# Side-chain changes in a minibinder against SsrA-binding protein

The starting design is a 67-residue minibinder modelled against SsrA-binding protein from the Microgenomates group. All structures and binding changes described here come from computer prediction, not laboratory measurement.

Target sequence: MKAVNKKALSDYEVLDKWQAGIVLTGAEVKSAKKGALSMSGSRVVVLDDGGKEEVWVVGMQISPYEYSGDEEYDPVRRRKLLLRRDEVHEMAGKMRQKGLTVVPLKCYNSRGLIKVELALVRGKKKYEKREELRKRSEKREIEQAYKKRRLN

Starting design: DPLDPNWKQIAIPYDTKEELEAGIARLERLAEQNPNIVVPPQPEDDDGFWGSVYVKYDEKVIELILQ

In silico complex, binder last:
């Protein structure tokens, strides 16, 4: 399983990356392994409480596992992220720069462990975003025309 | 059963293989004293040093694991 935050890739320029563990319930692990999650609109926050830096993802949605019973479930509850200590310091320092933030890019299963790829990102300019969309549309139309010719 | 919906799966990163081995040994000692901690067979290293542990839903146990 590998889920990609397509909205973030559309909206942001990626400047740096880290791999993190995520603390999930057993039901959330089952949903995540099915790809029943969304990182769209999610962000990473670092909370510093008396010298202990904690890293959390907020706004990440994990769909309820349908066999978990009828307990109340918050699909967008905040979730703790685990990085190496030196990575937390590096990431927190870079996030302080103007115009930079950290978002999750990918959520994936690595040999039974659910991991999240985090990225330091900067917003794309309007011109850059429009140019990318134009190039994708042109490429798709060329590929479709090519396929029609090859089908004869 | 570690796959019970009340259990949390935790992947803990370490800087070195020695720290991973020491971390796993610490977790195993905690699990001997606390039935809400289960240390499964550890996955092979693929992108660094990652330890796997399951904890039953208890904020105090989670804090202890993450020390």
């Amino acid at each position: 399983m590998k889920a990609v935050n397509k909205k973030a890739l559309s909206d942001y320029e990626v400047l740096d990356k880290w791999q993190a563990g995520i603390v999930l319930t057993g039901a959330e692990v089952k949903s995540a392994k099915k790809g029943a999650l969304s990182m769209s609109g999610s962000r990473v926050v670092v909370l510093d409480d008396g010298g202990k830096e904690e890293v959390w993802v907020v706004g990440m949605q994990i769909s309820p596992y349908e066999y978990s019973g009828d307990e109340e479930y918050d699909p967008v509850r905040r979730r703790k992220l685990l990085l190496r200590r030196d990575e937390v310091h590096e990431m927190a320092g870079k996030m302080r720069q103007k115009g930079l933030t950290v978002v999750p890019l990918k959520c994936y299963n690595s040999r039974g462990l659910i991991k999240v790829e985090l990225a330091l990102v900067r917003g794309k300019k309007k011109y850059e975003k429009r140019e990318e969309l134009r190039k994708r549309s042109e490429k798709r139309e060329i590929e479709q025309a090519y396929k029609k010719r090859r089908l004869n | 059963d570690p796959l019970d919906p009340n259990w949390k799966q935790i992947a803990i990163p370490y800087d070195t293989k020695e720290e991973l081995e020491a971390g796993i040994a610490r977790l195993e000692r905690l699990a001997e004293q606390n039935p809400n901690i289960v240390v499964p067979p550890q996955p092979e290293d693929d992108d660094g040093f990652w330890g796997s542990v399951y904890v039953k839903y208890d904020e105090k146990v989670i804090e202890l694991i993450l020390q």

The binder's first strand runs along target residues Val23 to Gly26, held by backbone hydrogen bonds from Trp7 and Gln9. Further along, binder Pro13 and Asp15 meet target Arg84. On the second strand, Trp50 covers target Gln19, Ala20, Gly21 and Lys115, while the preceding loop reaches target Arg111 and Leu113.

Each trial alters two binder residues in the working design, the best so far.

## The N-terminal loop and the paired strands

Trial 1 is Pro5Ile/Leu66Asn. Pro5, in the N-terminal loop, grazes target Thr25, and helical Leu66 packs against target Lys80 and Leu82. After these changes, the binder is predicted to bind more loosely. No reliable pose emerges, so the cause is unclear.

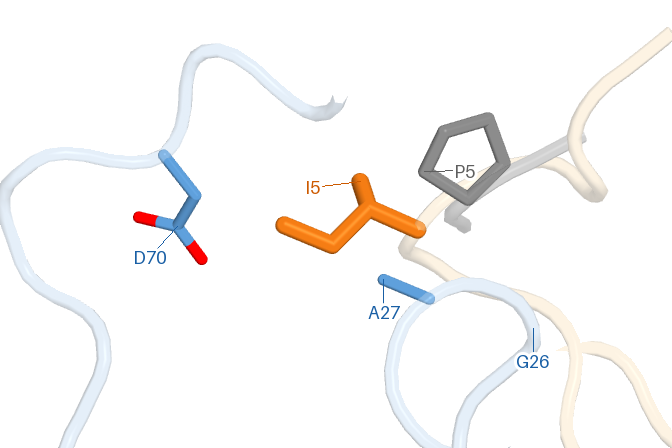
Pro5Ile near target Gly26, Ala27 and Asp70, with the old side chain gray, the new one orange and target residues blue. Each close-up shows one of several predicted models, with close polar atoms joined by dashes; the text goes by what most predictions agree on, which may be fewer bonds.

Trial 2 is Asp4Ser/Gln9Tyr. Asp4 has no lasting contact, while Gln9 touches target Val29 and hydrogen-bonds to the Gly112 backbone. Following the changes, the predicted complex is much more stable, and both are kept. Tyr9 packs against target Leu24, Val29 and Ile114 and bonds to the Ile114 backbone, plausibly suiting a nonpolar patch with a polar anchor. Ser4 and Leu3 also gain backbone bonds to target Gly26 and Ala27, so either change may contribute.

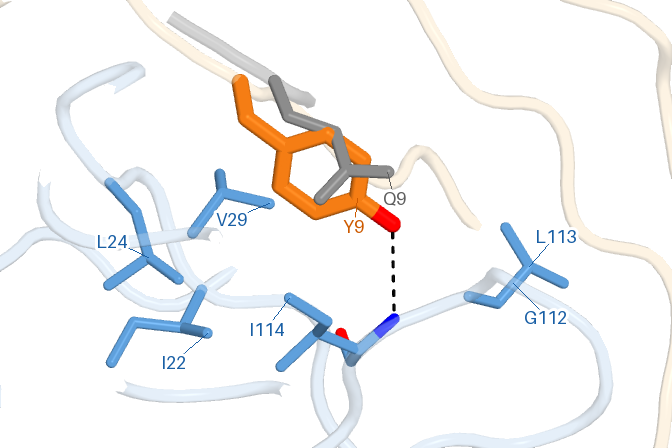
Gln9Tyr with target Leu24, Val29 and Ile114.

Trial 3, Tyr9Phe/Ser52Tyr, removes that tyrosine's hydroxyl and enlarges a second-strand serine that skims target Leu113. The pair appears strongly detrimental to predicted binding. Tyr52 reaches target Ser110, Arg111, Leu113 and Lys115, but Phe9 loses Ile114, and backbone bonds from Leu3 and Trp7 disappear. The new contacts seemingly cannot offset these losses.

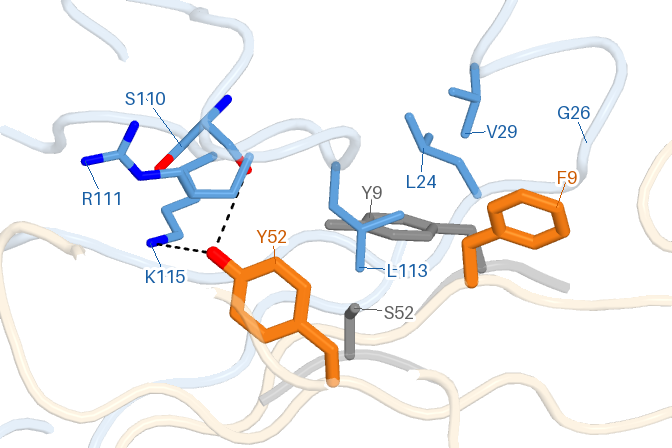
Tyr9Phe/Ser52Tyr with target Val29, Ser110, Leu113 and Lys115.

Trial 4 is Pro5Ser/Trp50Tyr. Pro5 now rests on target Ala27, and Trp50 on Gln19 to Gly21, Leu113 and Lys115. By the model's reckoning, this variant is a stronger binder than the working design, which it replaces. Tyr50 preserves the packing and adds hydrogen bonds to the target's Gln19 and Ala20 backbone, a likely benefit of its hydroxyl. Ser5 makes little contact but may let the loop settle, as Leu3 gains a bond to target Lys30.

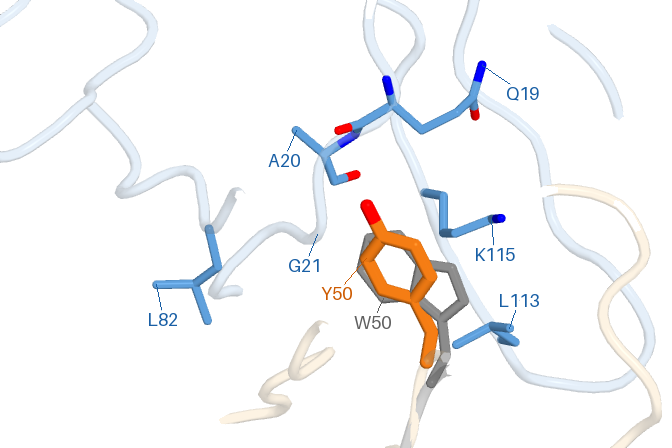
Trp50Tyr with target Gln19, Ala20, Gly21 and Lys115.

## The acidic loop and the interface margins

Trial 5 is Asp47Ala/Tyr54Leu. Loop residue Asp47 brushes target Gln19, Tyr108 and Lys115, and second-strand Tyr54 brushes target Val29. After the changes, the binder is expected to bind far more loosely. It has no dependable pose, and such light contacts do not explain the loss.

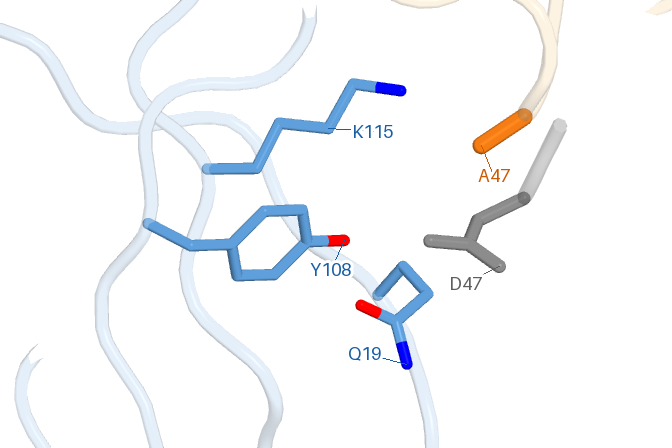
Asp47Ala with target Gln19, Tyr108 and Lys115.

Trial 6, Ala11Ser/Asp47Glu, lengthens the same aspartate and alters a first-strand alanine lying on target Gly21. The modelled complex is about equally stable, and neither change is kept. Ser11 bonds to the target's Ile22 and Ile114 backbone, but Glu47 approaches the like-charged target Glu117 and Pro13 leaves Arg84. Gains and losses may cancel.

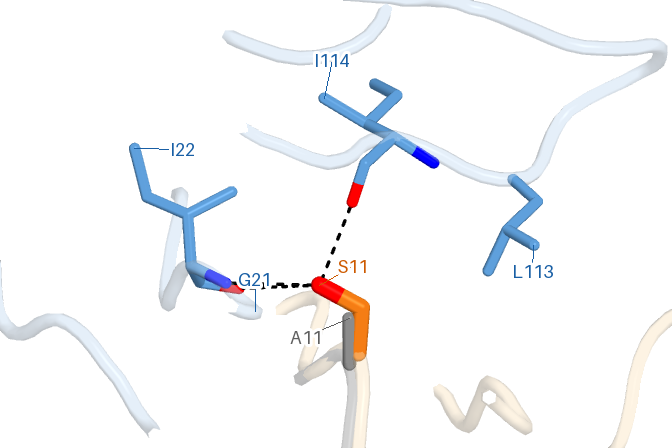
Ala11Ser with target Gly21, Ile22 and Ile114.

Trial 7 is Tyr9Lys/Glu44Tyr. Tyr9 sits against target Leu24, Val29 and Ile114, while loop residue Glu44 has no steady partner. The pair appears very harmful to predicted binding. No reliable pose is found, though a charged lysine would probably suit that nonpolar patch poorly.

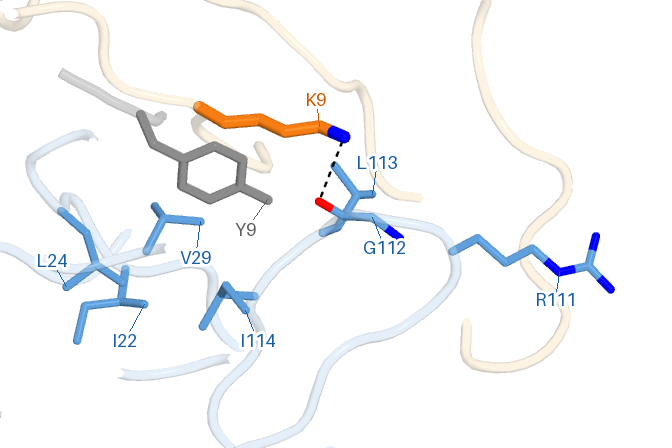
Tyr9Lys with target Leu24, Val29 and Ile114.

Trial 8 is Ser4Asn/Asp47Glu. Ser4 makes backbone bonds with target Gly26 and Ala27, and Asp47 remains peripheral. The model rates this variant a much weaker binder than the working design. Asn4 retains both bonds, but Tyr50 loses its packing on target Gln19 and its bond to Ala20. Glu47 was tolerated alongside Ser11, so the responsible change is uncertain.

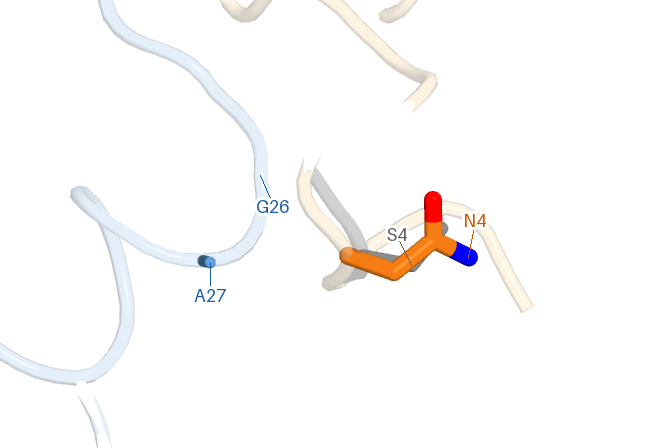
Ser4Asn with target Gly26 and Ala27.

## The first strand and its flanking contacts

Trial 9 is Lys8Arg/Tyr14Trp. Lys8 lies near the like-charged target Arg77, and Tyr14 grazes target Arg84. After the changes, the binder is predicted to bind more tightly, and both are carried forward. Arg8 packs on target Val23 and Thr25, Ala11 gains a backbone bond with target Ile22, and Leu3 regains one with Ala27. Trp14 still makes little contact, so better strand pairing is a plausible explanation.

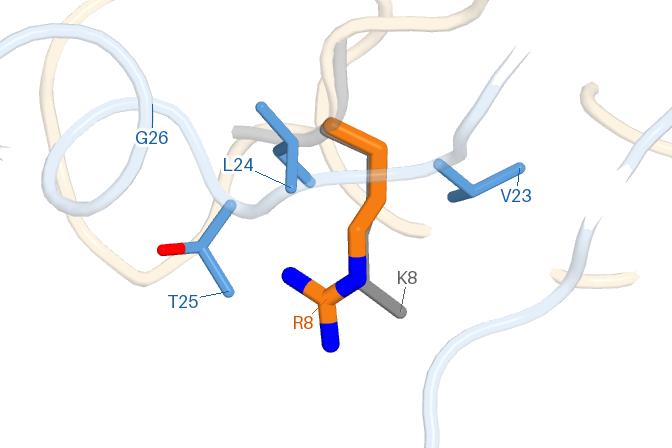
Lys8Arg with target Val23 and Thr25.

Trial 10, Tyr9Gln/Ser52Leu, replaces the tyrosine contacting target Ile114 and the serine beside target Leu113. The predicted complex is far less stable. Gln9 packs only on target Val29, and Leu3 and Ser4 lose backbone bonds. Leu52 packing on Leu113 and new salt bridges to target Arg111 apparently do not compensate.

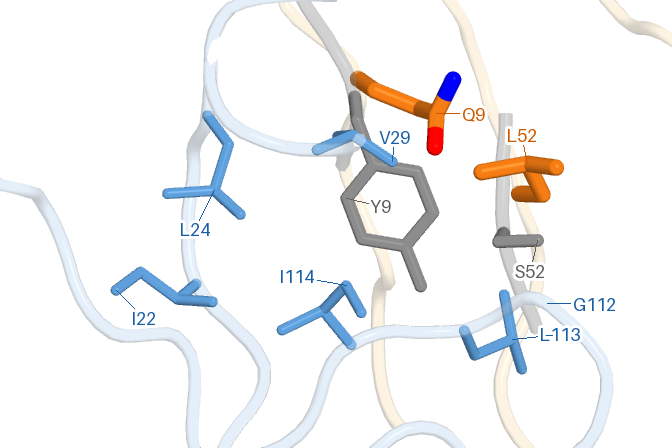
Tyr9Gln/Ser52Leu with target Val29, Leu113 and Ile114.

Trial 11 is Arg8Val/Tyr9Phe, changing neighbours that cover target Val23 and Thr25, and Leu24, Val29 and Ile114, respectively. The pair appears highly unfavorable to predicted binding. Val8 trades Thr25 for Leu24, Phe9 again loses Ile114, and Ala11 unpairs from target Ile22. The repeated loss with phenylalanine suggests that the hydroxyl matters.

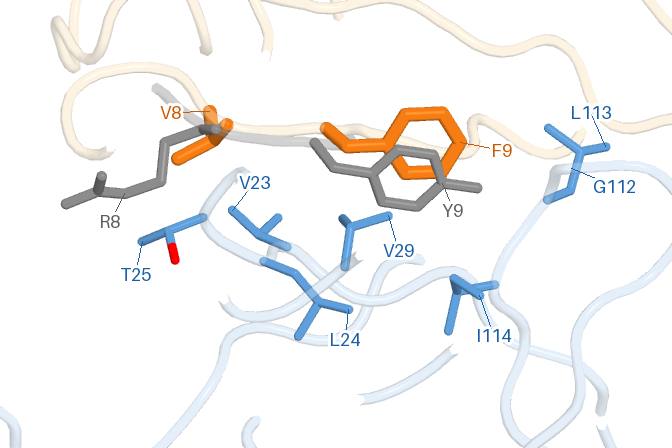
Arg8Val/Tyr9Phe with target Val23, Thr25, Val29 and Ile114.

Trial 12 is Pro13Phe/Tyr50Ile. Pro13 packs on target Leu82, Leu83 and Arg84, and Tyr50 bonds to the Gln19 and Ala20 backbone. By the model's reckoning, the variant binds far more weakly than the working design. Ile50 retains only target Leu113 and Lys115, while Phe13 spreads onto Ala20 and Gly21, probably a poor substitute for the tyrosine's hydrogen bonds.

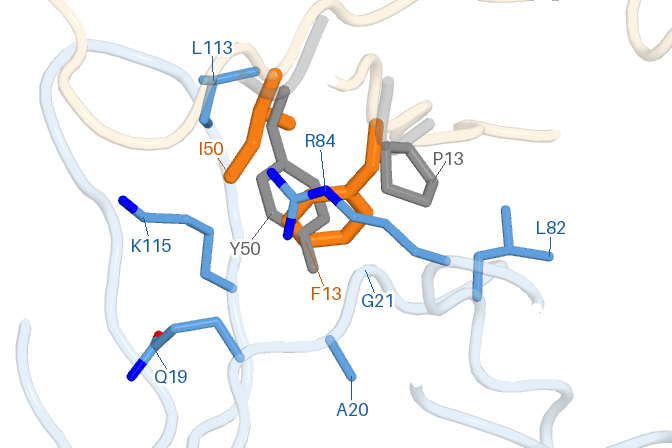
Pro13Phe/Tyr50Ile with target Gln19, Ala20, Leu82 and Arg84.

Trial 13, Tyr9Thr/Tyr50Trp, replaces both tyrosines that bond to the target backbone, at Ile114 and at Gln19 and Ala20. Afterwards, the binder is expected to bind much more loosely. Trp50 keeps the packing without the bonds. Thr9 has a hydroxyl but seems too short to reach Ile114.

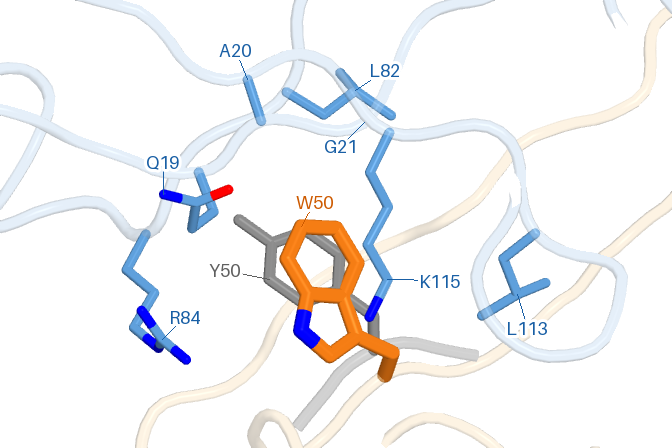
Tyr50Trp with target Gln19, Ala20 and Lys115.

## The surface around target Val29

Trial 14 is Tyr9Val/Tyr54Phe. Tyr9 packs on target Val29 and its neighbours, whereas Tyr54 only skims Val29. Following the changes, the modelled complex is much less stable. No trustworthy pose results, although valine would be expected to lack the reach and hydrogen bonding of Tyr9.

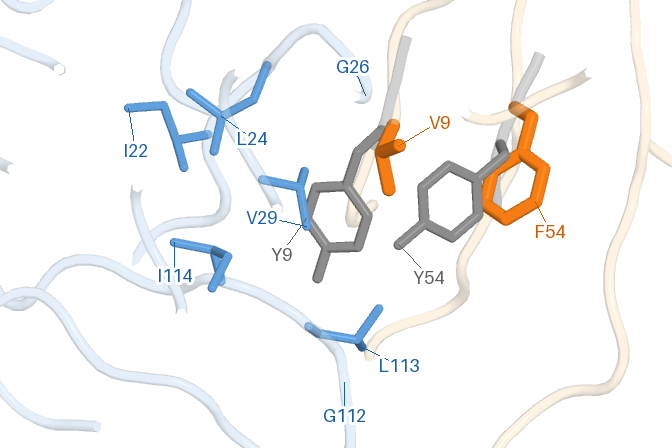
Tyr9Val/Tyr54Phe with target Leu24, Val29 and Ile114.

Trial 15 is Leu3Asn/Arg8Tyr. Leu3 packs on target Val29 and Lys30, and Arg8 on Val23 and Thr25. The pair appears strongly detrimental to predicted binding. Tyr8 retains the arginine's partners, but Asn3 loses Val29 and Ala11 unpairs from target Ile22. Losing nonpolar cover over Val29 may contribute.

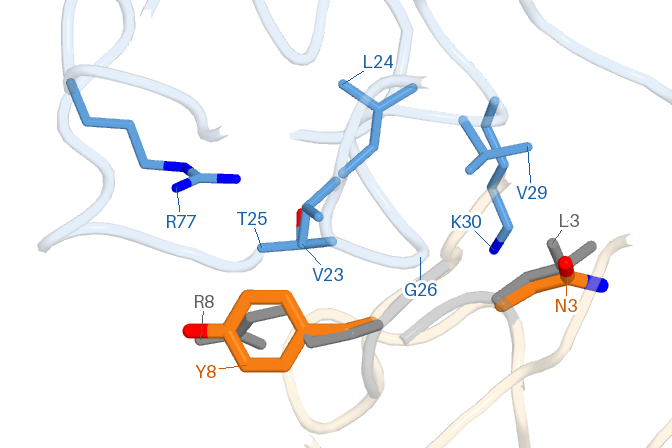
Leu3Asn/Arg8Tyr with target Val23, Thr25, Val29 and Lys30.

Trial 16 is Tyr9Phe/Glu44Asp. Tyr9 bonds to target Ile114, and the Glu44 backbone now bonds to target Arg111. The model judges this variant a far weaker binder than the working design. Both bonds vanish, along with those from Ser4 and Trp7 to target Gly26. Phenylalanine fares poorly with each accompanying change, again implicating the missing hydroxyl.

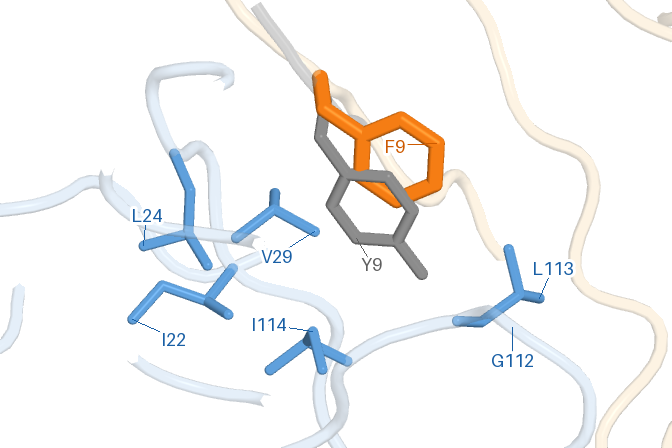
Tyr9Phe with target Val29, Leu113 and Ile114.

Trial 17 is Tyr9Leu/Ile10Met. Tyr9 spans target Leu24, Val29 and Ile114, and Ile10 rests on target Val23. After the changes, the binder is predicted to bind far more loosely. Met10 additionally reaches target Leu82, but Leu9 packs only on Val29, suggesting that hydrophobicity alone is insufficient there.

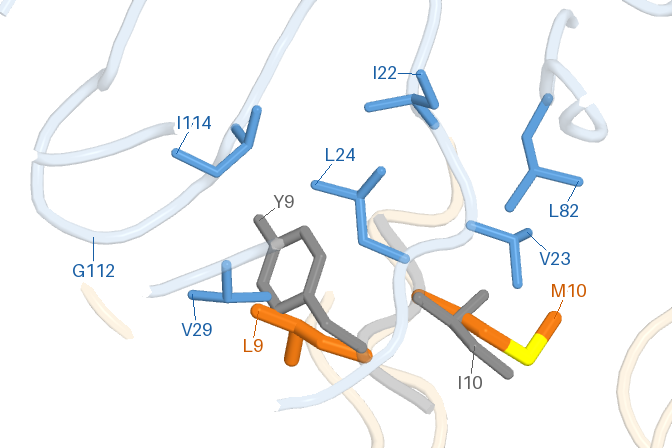
Tyr9Leu/Ile10Met with target Val23, Val29, Leu82 and Ile114.

Trial 18 is Leu3Asp/Tyr50Trp. Leu3 contacts target Ala27, Val29 and Lys30, and Tyr50 bonds to target Gln19 and Ala20. The predicted complex is far less stable. Asp3 finds no steady partner, Trp50 lacks the tyrosine's bonds, and Ser4 and Trp7 release target Gly26. Both sites probably contribute.

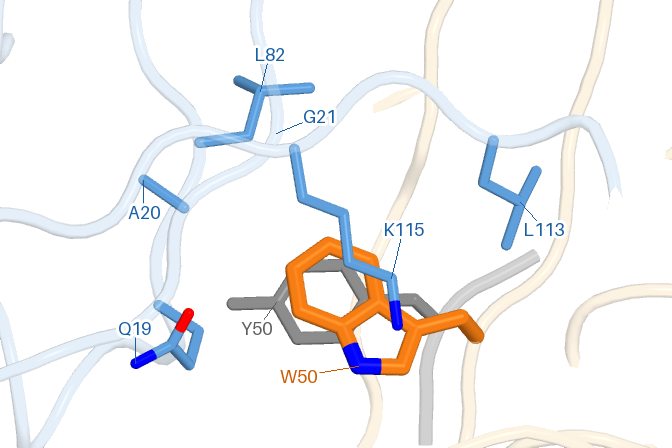
Tyr50Trp with target Gln19, Ala20, Gly21 and Leu113.

## The complete interface

The best design comes from trial 9 and carries Asp4Ser/Pro5Ser/Lys8Arg/Gln9Tyr/Tyr14Trp/Trp50Tyr. Its interface is modelled with confidence, and it is predicted to bind far more strongly than the starting design.

Final design: DPLSSNWRYIAIPWDTKEELEAGIARLERLAEQNPNIVVPPQPEDDDGFYGSVYVKYDEKVIELILQ

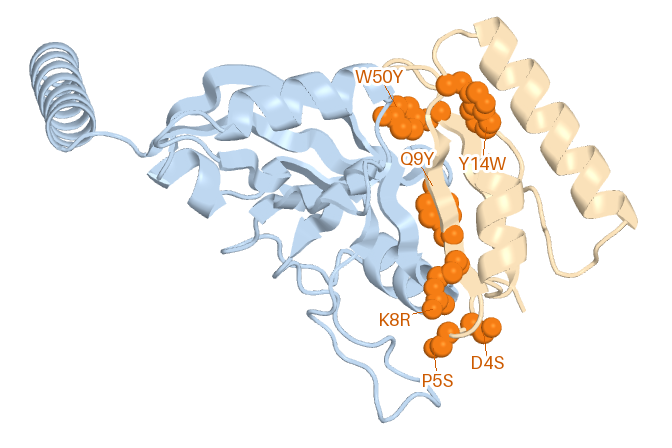
The final complex, with the target pale blue, the binder pale orange and side chains differing from the start as orange spheres.

The predictions favor a binder whose first strand and N-terminal loop pair with the target backbone between Ile22 and Ala27, supported by tyrosines that both pack and hydrogen-bond. Binder Tyr9 covers target Leu24, Val29 and Ile114 and bonds to the Ile114 backbone. Binder Tyr50 lies over target Gln19 to Gly21 and bonds to the backbone there.

Around them, the favored arrangement has nonpolar Leu3 on target Val29, a small serine at position 4, the long Arg8 across target Val23 and Thr25, and compact Pro13 on target Leu82 to Arg84. Acidic Asp15 and Asp45 meet target Arg84 and Lys115.

Because changes came in pairs, these individual roles remain inferences. The predictions nevertheless argue against replacing either tyrosine, putting a polar residue at position 3, or accepting extra peripheral contacts at the cost of backbone pairing.